Substitutions in a minibinder against a Bacillales cupin domain-containing protein

The target was a cupin domain-containing protein from Bacillales. The site consisted mainly of β-strands, with adjoining loops and residues near both ends of the chain.

Target sequence: MIDATDKIRMGCMHVDAGGIVGYHQASVSQLFAVVAGEGVVKGKEDKEYRIKAGYAAYWEAGEWHETRTEAGLTAIVIEGVALNIKMKEEE

Starting binder, 92 residues: MKILKLDEKEFEFIALAVIDYLIREVLRILPELKKKDGDEEYDERYEAAIRVAQFFIDSKRKGGGLDGLIKLLKVASKLLKKVEKIFKKKKR

The two are predicted to dock like this:
């Protein structure tokens, strides 16, 4: 369940093949939940993480982030000033 | 950064929440579109907003699980972008 203390903005993002998604530095916390396709996400570290339908990336406010996709993807985007994610994390 | 795995029910819940949010946003701006100046594009934006809301309602009735919700989200996102462009372009 998502628990936010301020404004929440929600949307759906469609990224064509070869596209890059995300703003370089998050001004608020963001959940990027992939519902179709696949891509690669990275944060402030060099390590990249593959992400595909069924998975989500979560960045806190202030974190550097980038998502890219070779074949395209569709994702749900949820943002909030103090977004607090209470979902079970992947281990 | 965290990587989360969401099961199908969690994705459905999030997708439905986003769809509900988008419908509420459309309904929130409807009165502003209707009562603002007599611009011809005002009627188009009002009609677009109604069509988006109606499309969500019709698609939710059909069901279709996660695949149906993904199709709905894709269409809704395109329509909302068109509505936003029309709204911002009324003073061109």
């Amino acid at each position: 369940m998502i628990d936010a203390t301020d404004k929440i903005r929600m949307g759906c993002m469609h990224v064509d093949a070869g596209g890059i998604v995300g703003y370089h530095q998050a001004s608020v916390s963001q959940l990027f939940a992939v519902v179709a396709g696949e891509g690669v996400v990275k944060g402030k570290e060099d390590k990249e993480y593959r992400i595909k339908a069924g998975y989500a990336a979560y960045w806190e406010a202030g974190e550097w982030h980038e998502t890219r996709t070779e074949a395209g993807l569709t994702a749900i985007v949820i943002e909030g000033v103090a977004l607090n994610i209470k979902m079970k994390e992947e281990e | 950064m965290k990587i989360l795995k969401l099961d199908e029910k969690e994705f459905e819940f999030i997708a439905l929440a986003v769809i509900d949010y988008l419908i509420r946003e459309v309904l929130r701006i409807l009165p502003e579109l209707k009562k603002k100046d007599g611009d011809e594009e005002y009627d188009e934006r009002y009609e677009a907003a109604i069509r988006v809301a109606q499309f969500f309602i019709d698609s939710k009735r059909k069901g279709g699980g996660l695949d149906g919700l993904i199709k709905l989200l894709k269409v809704a996102s395109k329509l909302l972008k068109k509505v936003e462009k029309i709204f911002k372009k009324k003073k061109r």

All structures and changes in binding were computed from predicted interfaces, and none was measured.

In the starting design, the binder's N-terminal strand paired with the backbone of target Gly54, Ala56 and Tyr58. Its first and third helices lay across target strands bearing Met10, Cys12, Val35 and Ile76. Each variant was made from the parent, meaning the best design up to that point.

1. L4Y with F11Q was predicted to strengthen binding, and this variant became the parent. In the binder's strand, Tyr4 kept the backbone hydrogen bond to target Ala56 and added packing against target Tyr58, Ile85, Met87 and Glu89. In the first helix, Gln11 retained target Gly54 but gave up the phenylalanine's contacts with target Ala33, Val34 and Val35. The tyrosine's broader reach probably outweighed that loss, although neither substitution was tested alone.

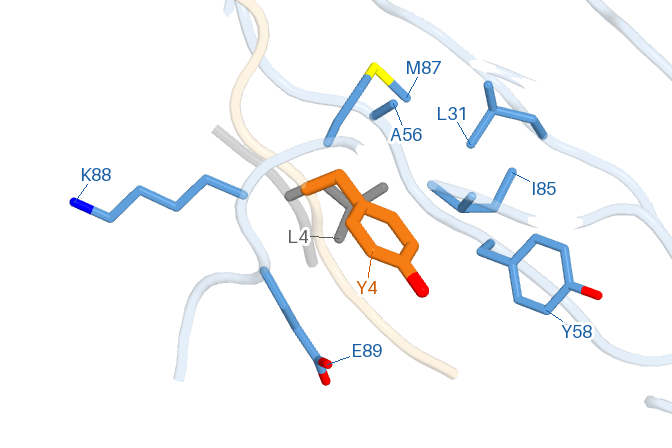
L4Y near target Tyr58, Ile85 and Met87, with the old side chain gray, the new one orange and target residues blue. Throughout, dashed lines are the polar contacts of just the one model drawn; the text counts only contacts that most of the models share.

2. M1Q with Y4W was expected to reduce affinity and was set aside. The variant could not be placed reliably on the target. In the parent, binder Met1 rested against target Val41, Ala57 and Trp59, so a polar glutamine may have suited that patch poorly, or tryptophan may have been too bulky at position 4.

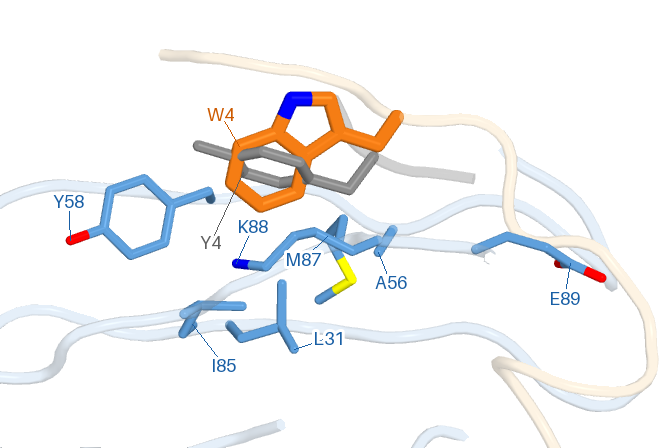
Y4W near target Leu31, Tyr58 and Met87.

3. A17L with S77T left predicted binding essentially unchanged, and the parent stayed. Binder Leu17 met target Met10, as alanine had, while position 77 in the third helix exchanged target Met13 for Cys12. The larger side chains appeared to add little.

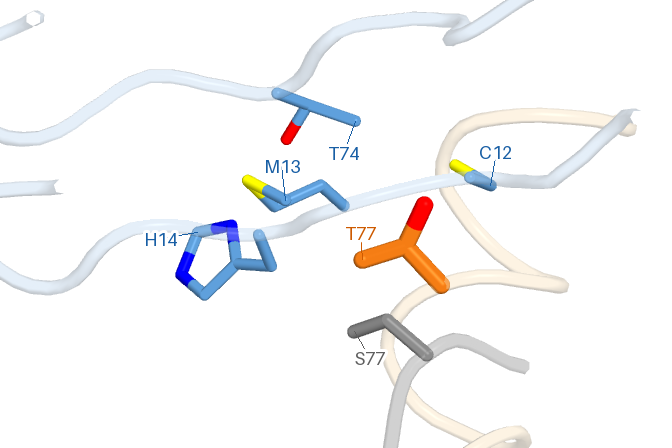
S77T near target Cys12 and Met13.

4. V18T was expected to enhance affinity and was carried forward. Threonine, similar to valine in size, kept this first-helix position against target Met10, Gly11 and Ile76. Elsewhere, binder Ser77 gained a hydrogen bond to the backbone of target Cys12. The helices may have settled more favorably, but the unchanged contacts at position 18 did not explain the gain.

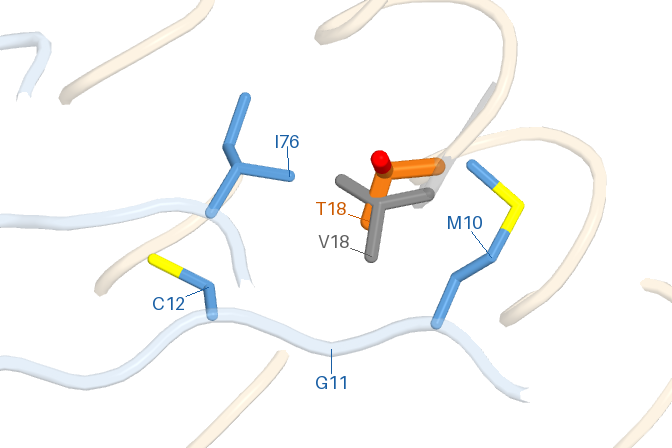
V18T near target Met10, Gly11 and Ile76.

5. Together, M1D, Y4L, F13V and T18H were predicted to weaken binding greatly and were discarded. No dependable model of the complex emerged. Possible causes included a charge beside target Val41 and Trp59, loss of the tyrosine's packing, a smaller side chain against target Met1, and a bulky histidine against target Gly11.

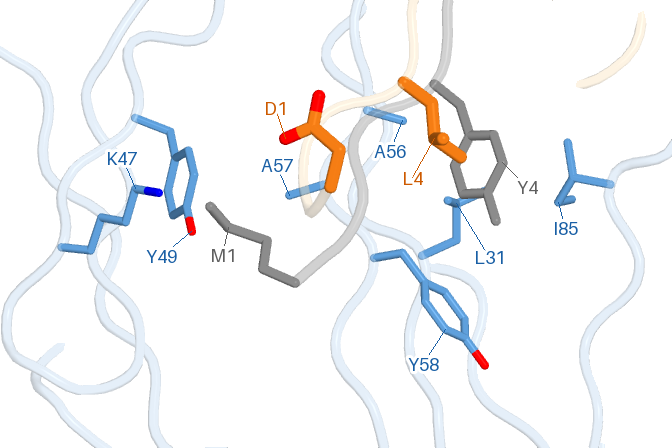
Y4L and M1D with target Tyr49, Ala57 and Tyr58.

6. K2E with F13Q made no clear difference to expected affinity and was not kept. Binder Glu2 preserved the backbone bond to target Tyr58 but lost contact with target Glu89, and Gln13 in the first helix no longer reached target Met1. Both lost contacts therefore seemed dispensable.

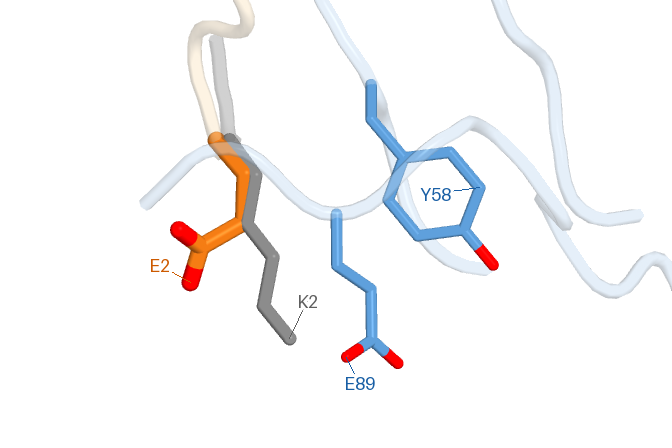
K2E near target Tyr58 and Glu89.

7. I3F with I14L was predicted to strengthen binding, giving a new parent. Binder Phe3 kept target Tyr49 and Ala57 and the backbone bond to target Glu90, and reached target Val41, which binder Met1 relinquished. Leu14 in the first helix touched target Met1, Ile76 and Ile78, just as isoleucine had. An aromatic ring plausibly suited the hydrophobic patch beside the strand, but its effect was not isolated.

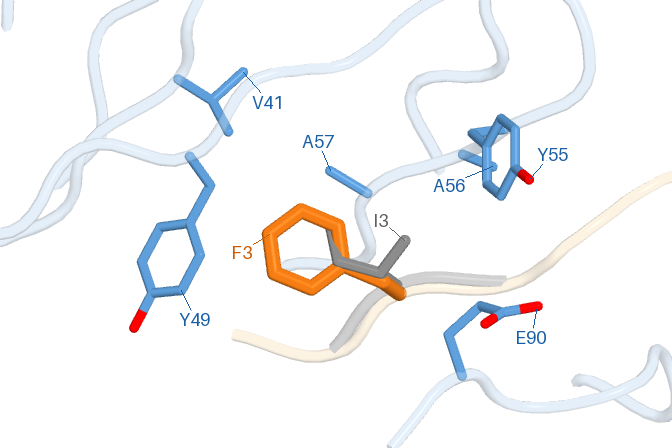
I3F near target Val41, Tyr49 and Ala57.

8. With K2R, F3K, L16I and K74I, expected affinity stayed about level, and the parent was retained. Binder Lys3 lost target Val41 and Ala57 but formed a salt bridge with target Glu91, while Arg2 added packing against target Tyr58 and Glu89. These changes may have offset each other. Binder position 16 remained off the interface, and Ile74 met target His14 and Thr74, as lysine had.

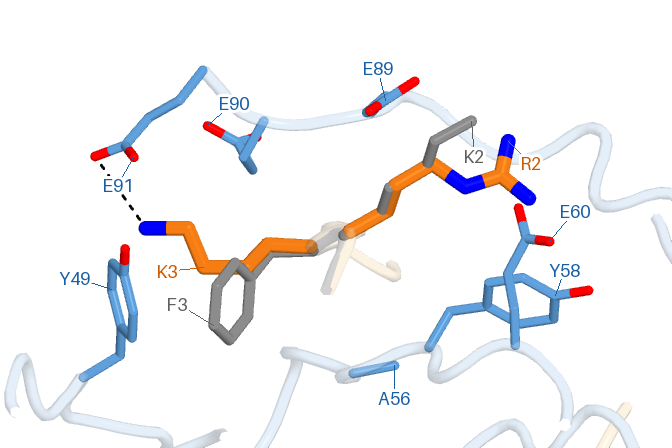
F3K and K2R with target Tyr49, Tyr58 and Glu91.

9. K2F with I70M was expected to reduce affinity and was dropped. Binder Phe2 added packing against target Tyr58 and Glu89, and Met70 in the third helix reached target Thr74 as well as Val35. However, binder Lys5 lost its backbone bond to target Lys88, and binder Lys74 parted from target Thr74. The new packing may have come at the expense of existing interactions.

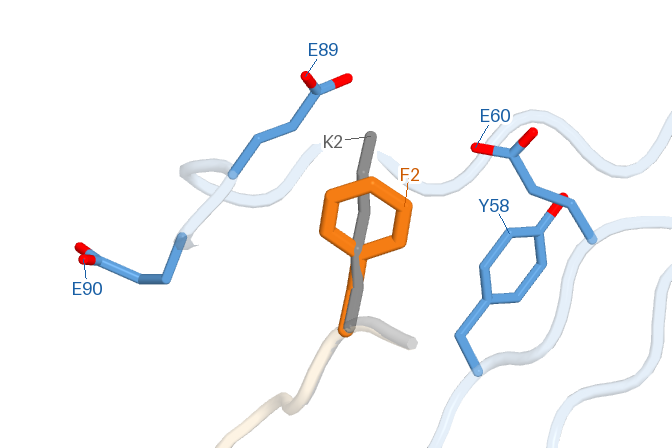
K2F near target Tyr58 and Glu89.

10. The combination of K2Y, Y4Q, L14Q and A15V was predicted to weaken binding and was rejected. Binder Gln4 kept its backbone bond but packed against only target Met87, and the polar Gln14 merely grazed target Ile76 and Ile78. The strand also lost its backbone bonds to target Lys88 and Glu90. New packing by Tyr2 on target Tyr58, and by Val15 on target Val35 and Ile76, apparently did not compensate.

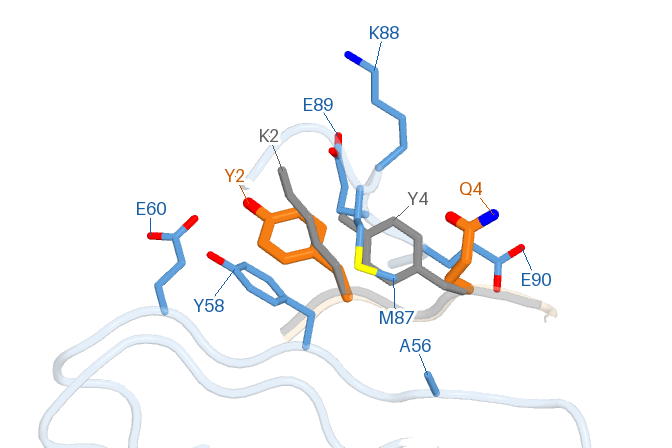
Y4Q and K2Y with target Tyr58, Met87 and Glu89.

11. Y4F, K5L, E10Y and L73F were expected to reduce affinity sharply, so the parent stood. The binder's placement was too uncertain to assign contacts or a cause. One possibility was that phenylalanine crowded the space where binder Leu73 had met target Cys12 and Ile76.

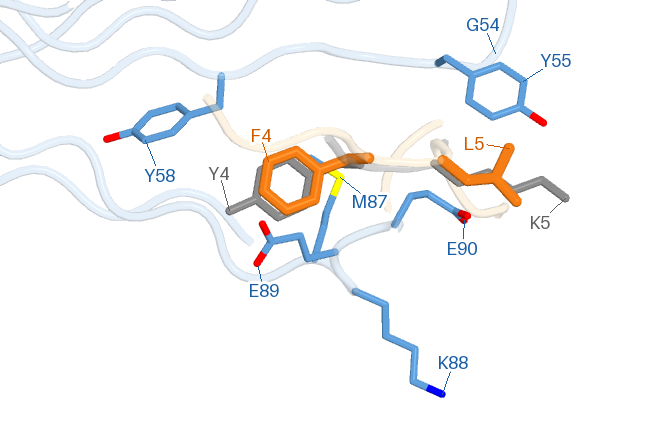
Y4F and K5L with target Tyr55, Tyr58 and Lys88.

12. K2H with L6F was neutral for predicted binding and was not carried forward. Binder His2 formed a hydrogen bond with target Glu89. Further along the strand, Phe6 kept the leucine's partners, target Gly54 and Met87, and spread onto target Ala33, Val35, Tyr55 and Ala56. Why this extra packing brought no benefit was unclear.

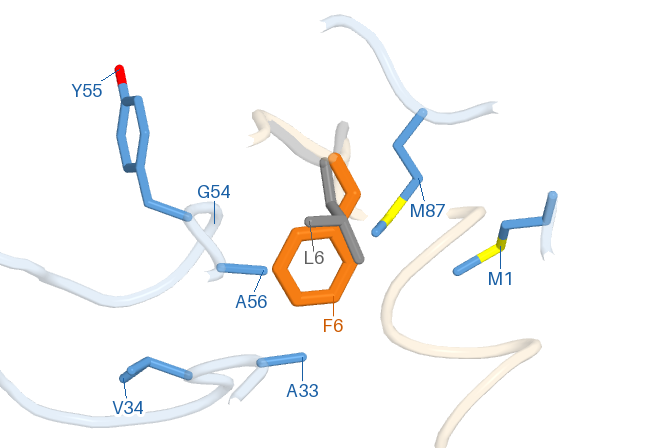
L6F near target Ala33, Ala56 and Met87.

13. L22S alone was predicted to weaken binding greatly and was discarded. Leu22 in the first helix had only brushed target Met10 and Gly11, and serine made a marginal contact with target His14. Along the same helix, however, Gln11 lost target Val35, Leu14 lost target Ile78 and Thr18 lost target Met10. The leucine may have supported the helix's position in a way that a small polar residue could not.

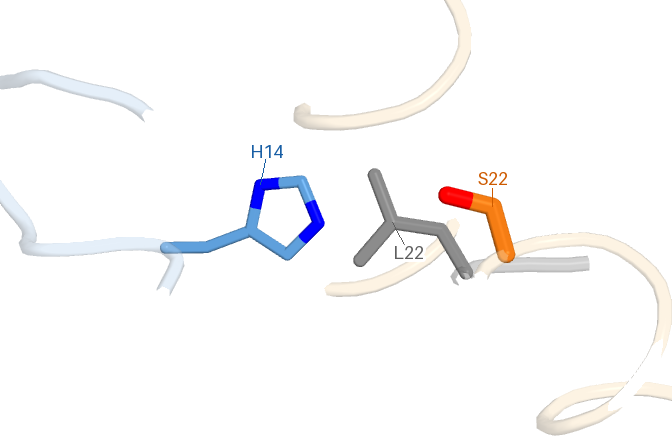
L22S near target His14, with the old binder laid onto the new pose.

14. E10D with L73K was expected to reduce affinity substantially, leaving the parent in place. Binder Asp10 gained a hydrogen bond to the backbone of target Met1 and a contact with target Met87. Lys73 lost the leucine's hold on target Cys12 and Ile76, and the binder shifted, with Phe3 leaving target Val41 and Ala57. A charge facing a nonpolar surface seemed the likelier cause.

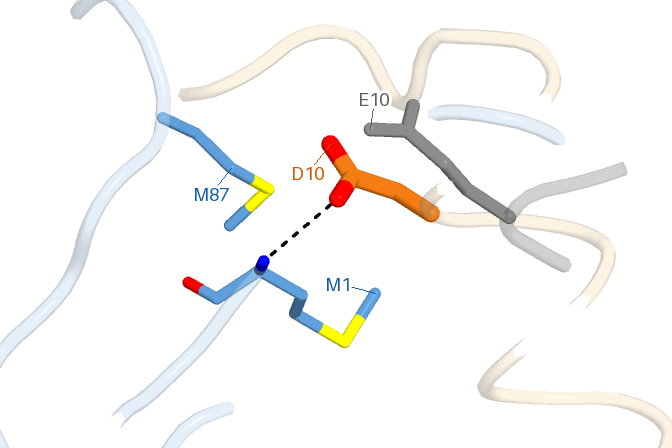
E10D near target Met1 and Met87.

15. I70F with L73I was predicted to weaken binding markedly and was not adopted. Both third-helix positions kept their partners, and Phe70 added target Ile76. Farther away, binder Phe3 lost target Ala57, Gln11 lost target Val35, and Lys5 lost its backbone bond to target Lys88. Since both new residues were hydrophobic, shape may have mattered, though the contacts did not explain the size of the drop.

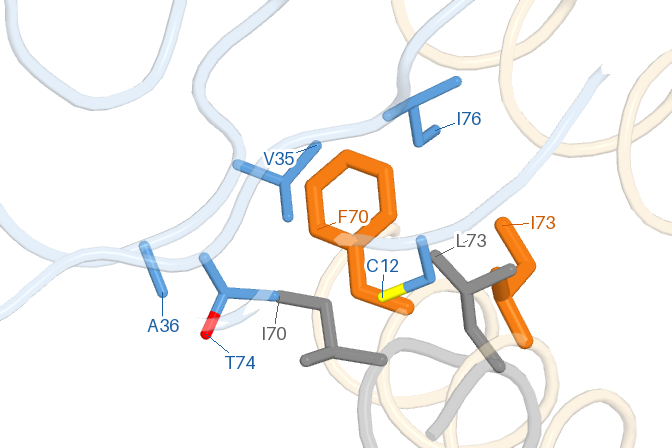
I70F and L73I with target Cys12, Val35 and Ile76.

16. L14M with Y21E was expected to reduce affinity, and the parent was kept. Binder Met14 exchanged target Ile78 for Ala33. Glu21, further along the first helix, touched target Cys12 but gave up the tyrosine's packing against target Arg9 and Met10. Losing that aromatic surface could have been costly, as could the altered fit at position 14.

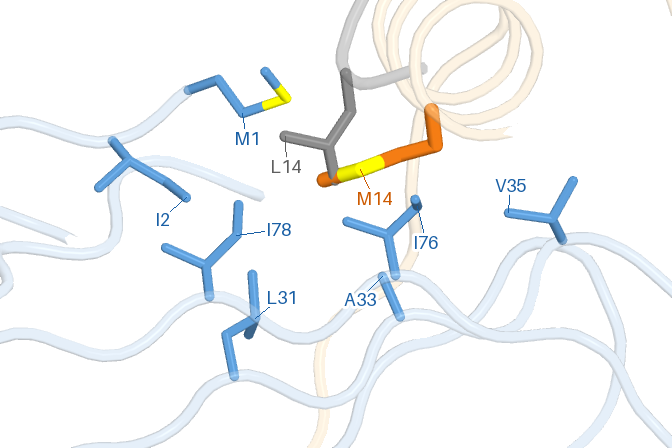
L14M near target Ala33, Ile76 and Ile78.

17. K2R, K34Y, G63A and G64K together were predicted to strengthen binding and were adopted. Binder Arg2 kept the backbone bond to target Tyr58 and also lay against that residue, while binder Met1 regained target Val41. Tyr34 in the first helix and the loop residues Ala63 and Lys64 made no lasting contact with the target, but may have influenced the binder's fold. K2R had also appeared in the neutral variant 8, so the gain could not be assigned to it.

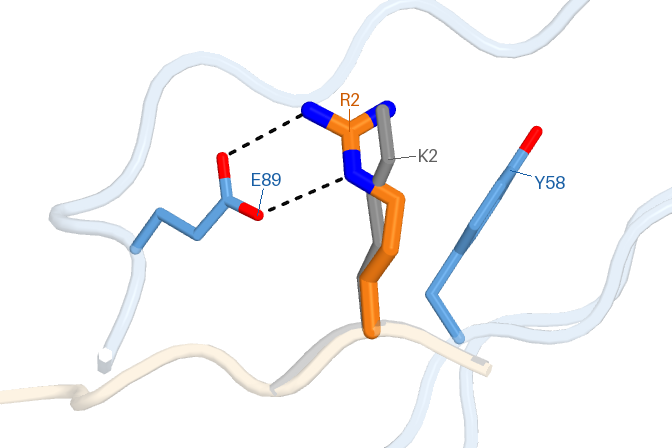
K2R near target Tyr58 and Glu89.

Variant 17 was the best design overall and was predicted to bind far more strongly than the start. It carried K2R, I3F, L4Y, F11Q, I14L, V18T, K34Y, G63A and G64K.

Final binder: MRFYKLDEKEQEFLALATIDYLIREVLRILPELYKKDGDEEYDERYEAAIRVAQFFIDSKRKAKGLDGLIKLLKVASKLLKKVEKIFKKKKR

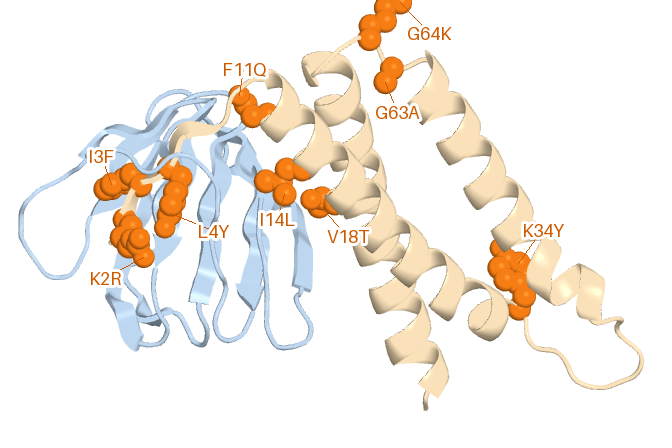
The final complex, with the target pale blue, the binder pale orange and side chains that differ from the start as orange spheres.

Against this target, the predictions favored a binder strand that paired with target Gly54, Ala56 and Tyr58 and also with target Lys88 and Glu90. Its preferred side chains were Met1 against target Val41 and Trp59, Phe3 against target Tyr49 and Ala57, and Tyr4 against target Tyr58, Ile85 and Met87. Lysine was tolerated at position 3 in a variant where it formed a salt bridge. Position 2 accepted varied polar or charged residues, and position 6 took leucine or phenylalanine.

On the binder's helices, the predictions favored leucines at positions 14 and 73 around target Ile76, a compact threonine at 18 over target Gly11, tyrosine at 21 against target Arg9 and Met10, and isoleucine at 70 against target Val35. They argued most directly against a small polar residue in place of binder Leu22, despite its slight contact. They also disfavored every variant that replaced binder Met1, Tyr4, Leu14, Tyr21, Ile70 or Leu73, whether with polar residues or differently shaped hydrophobic ones, although those substitutions were never tested singly.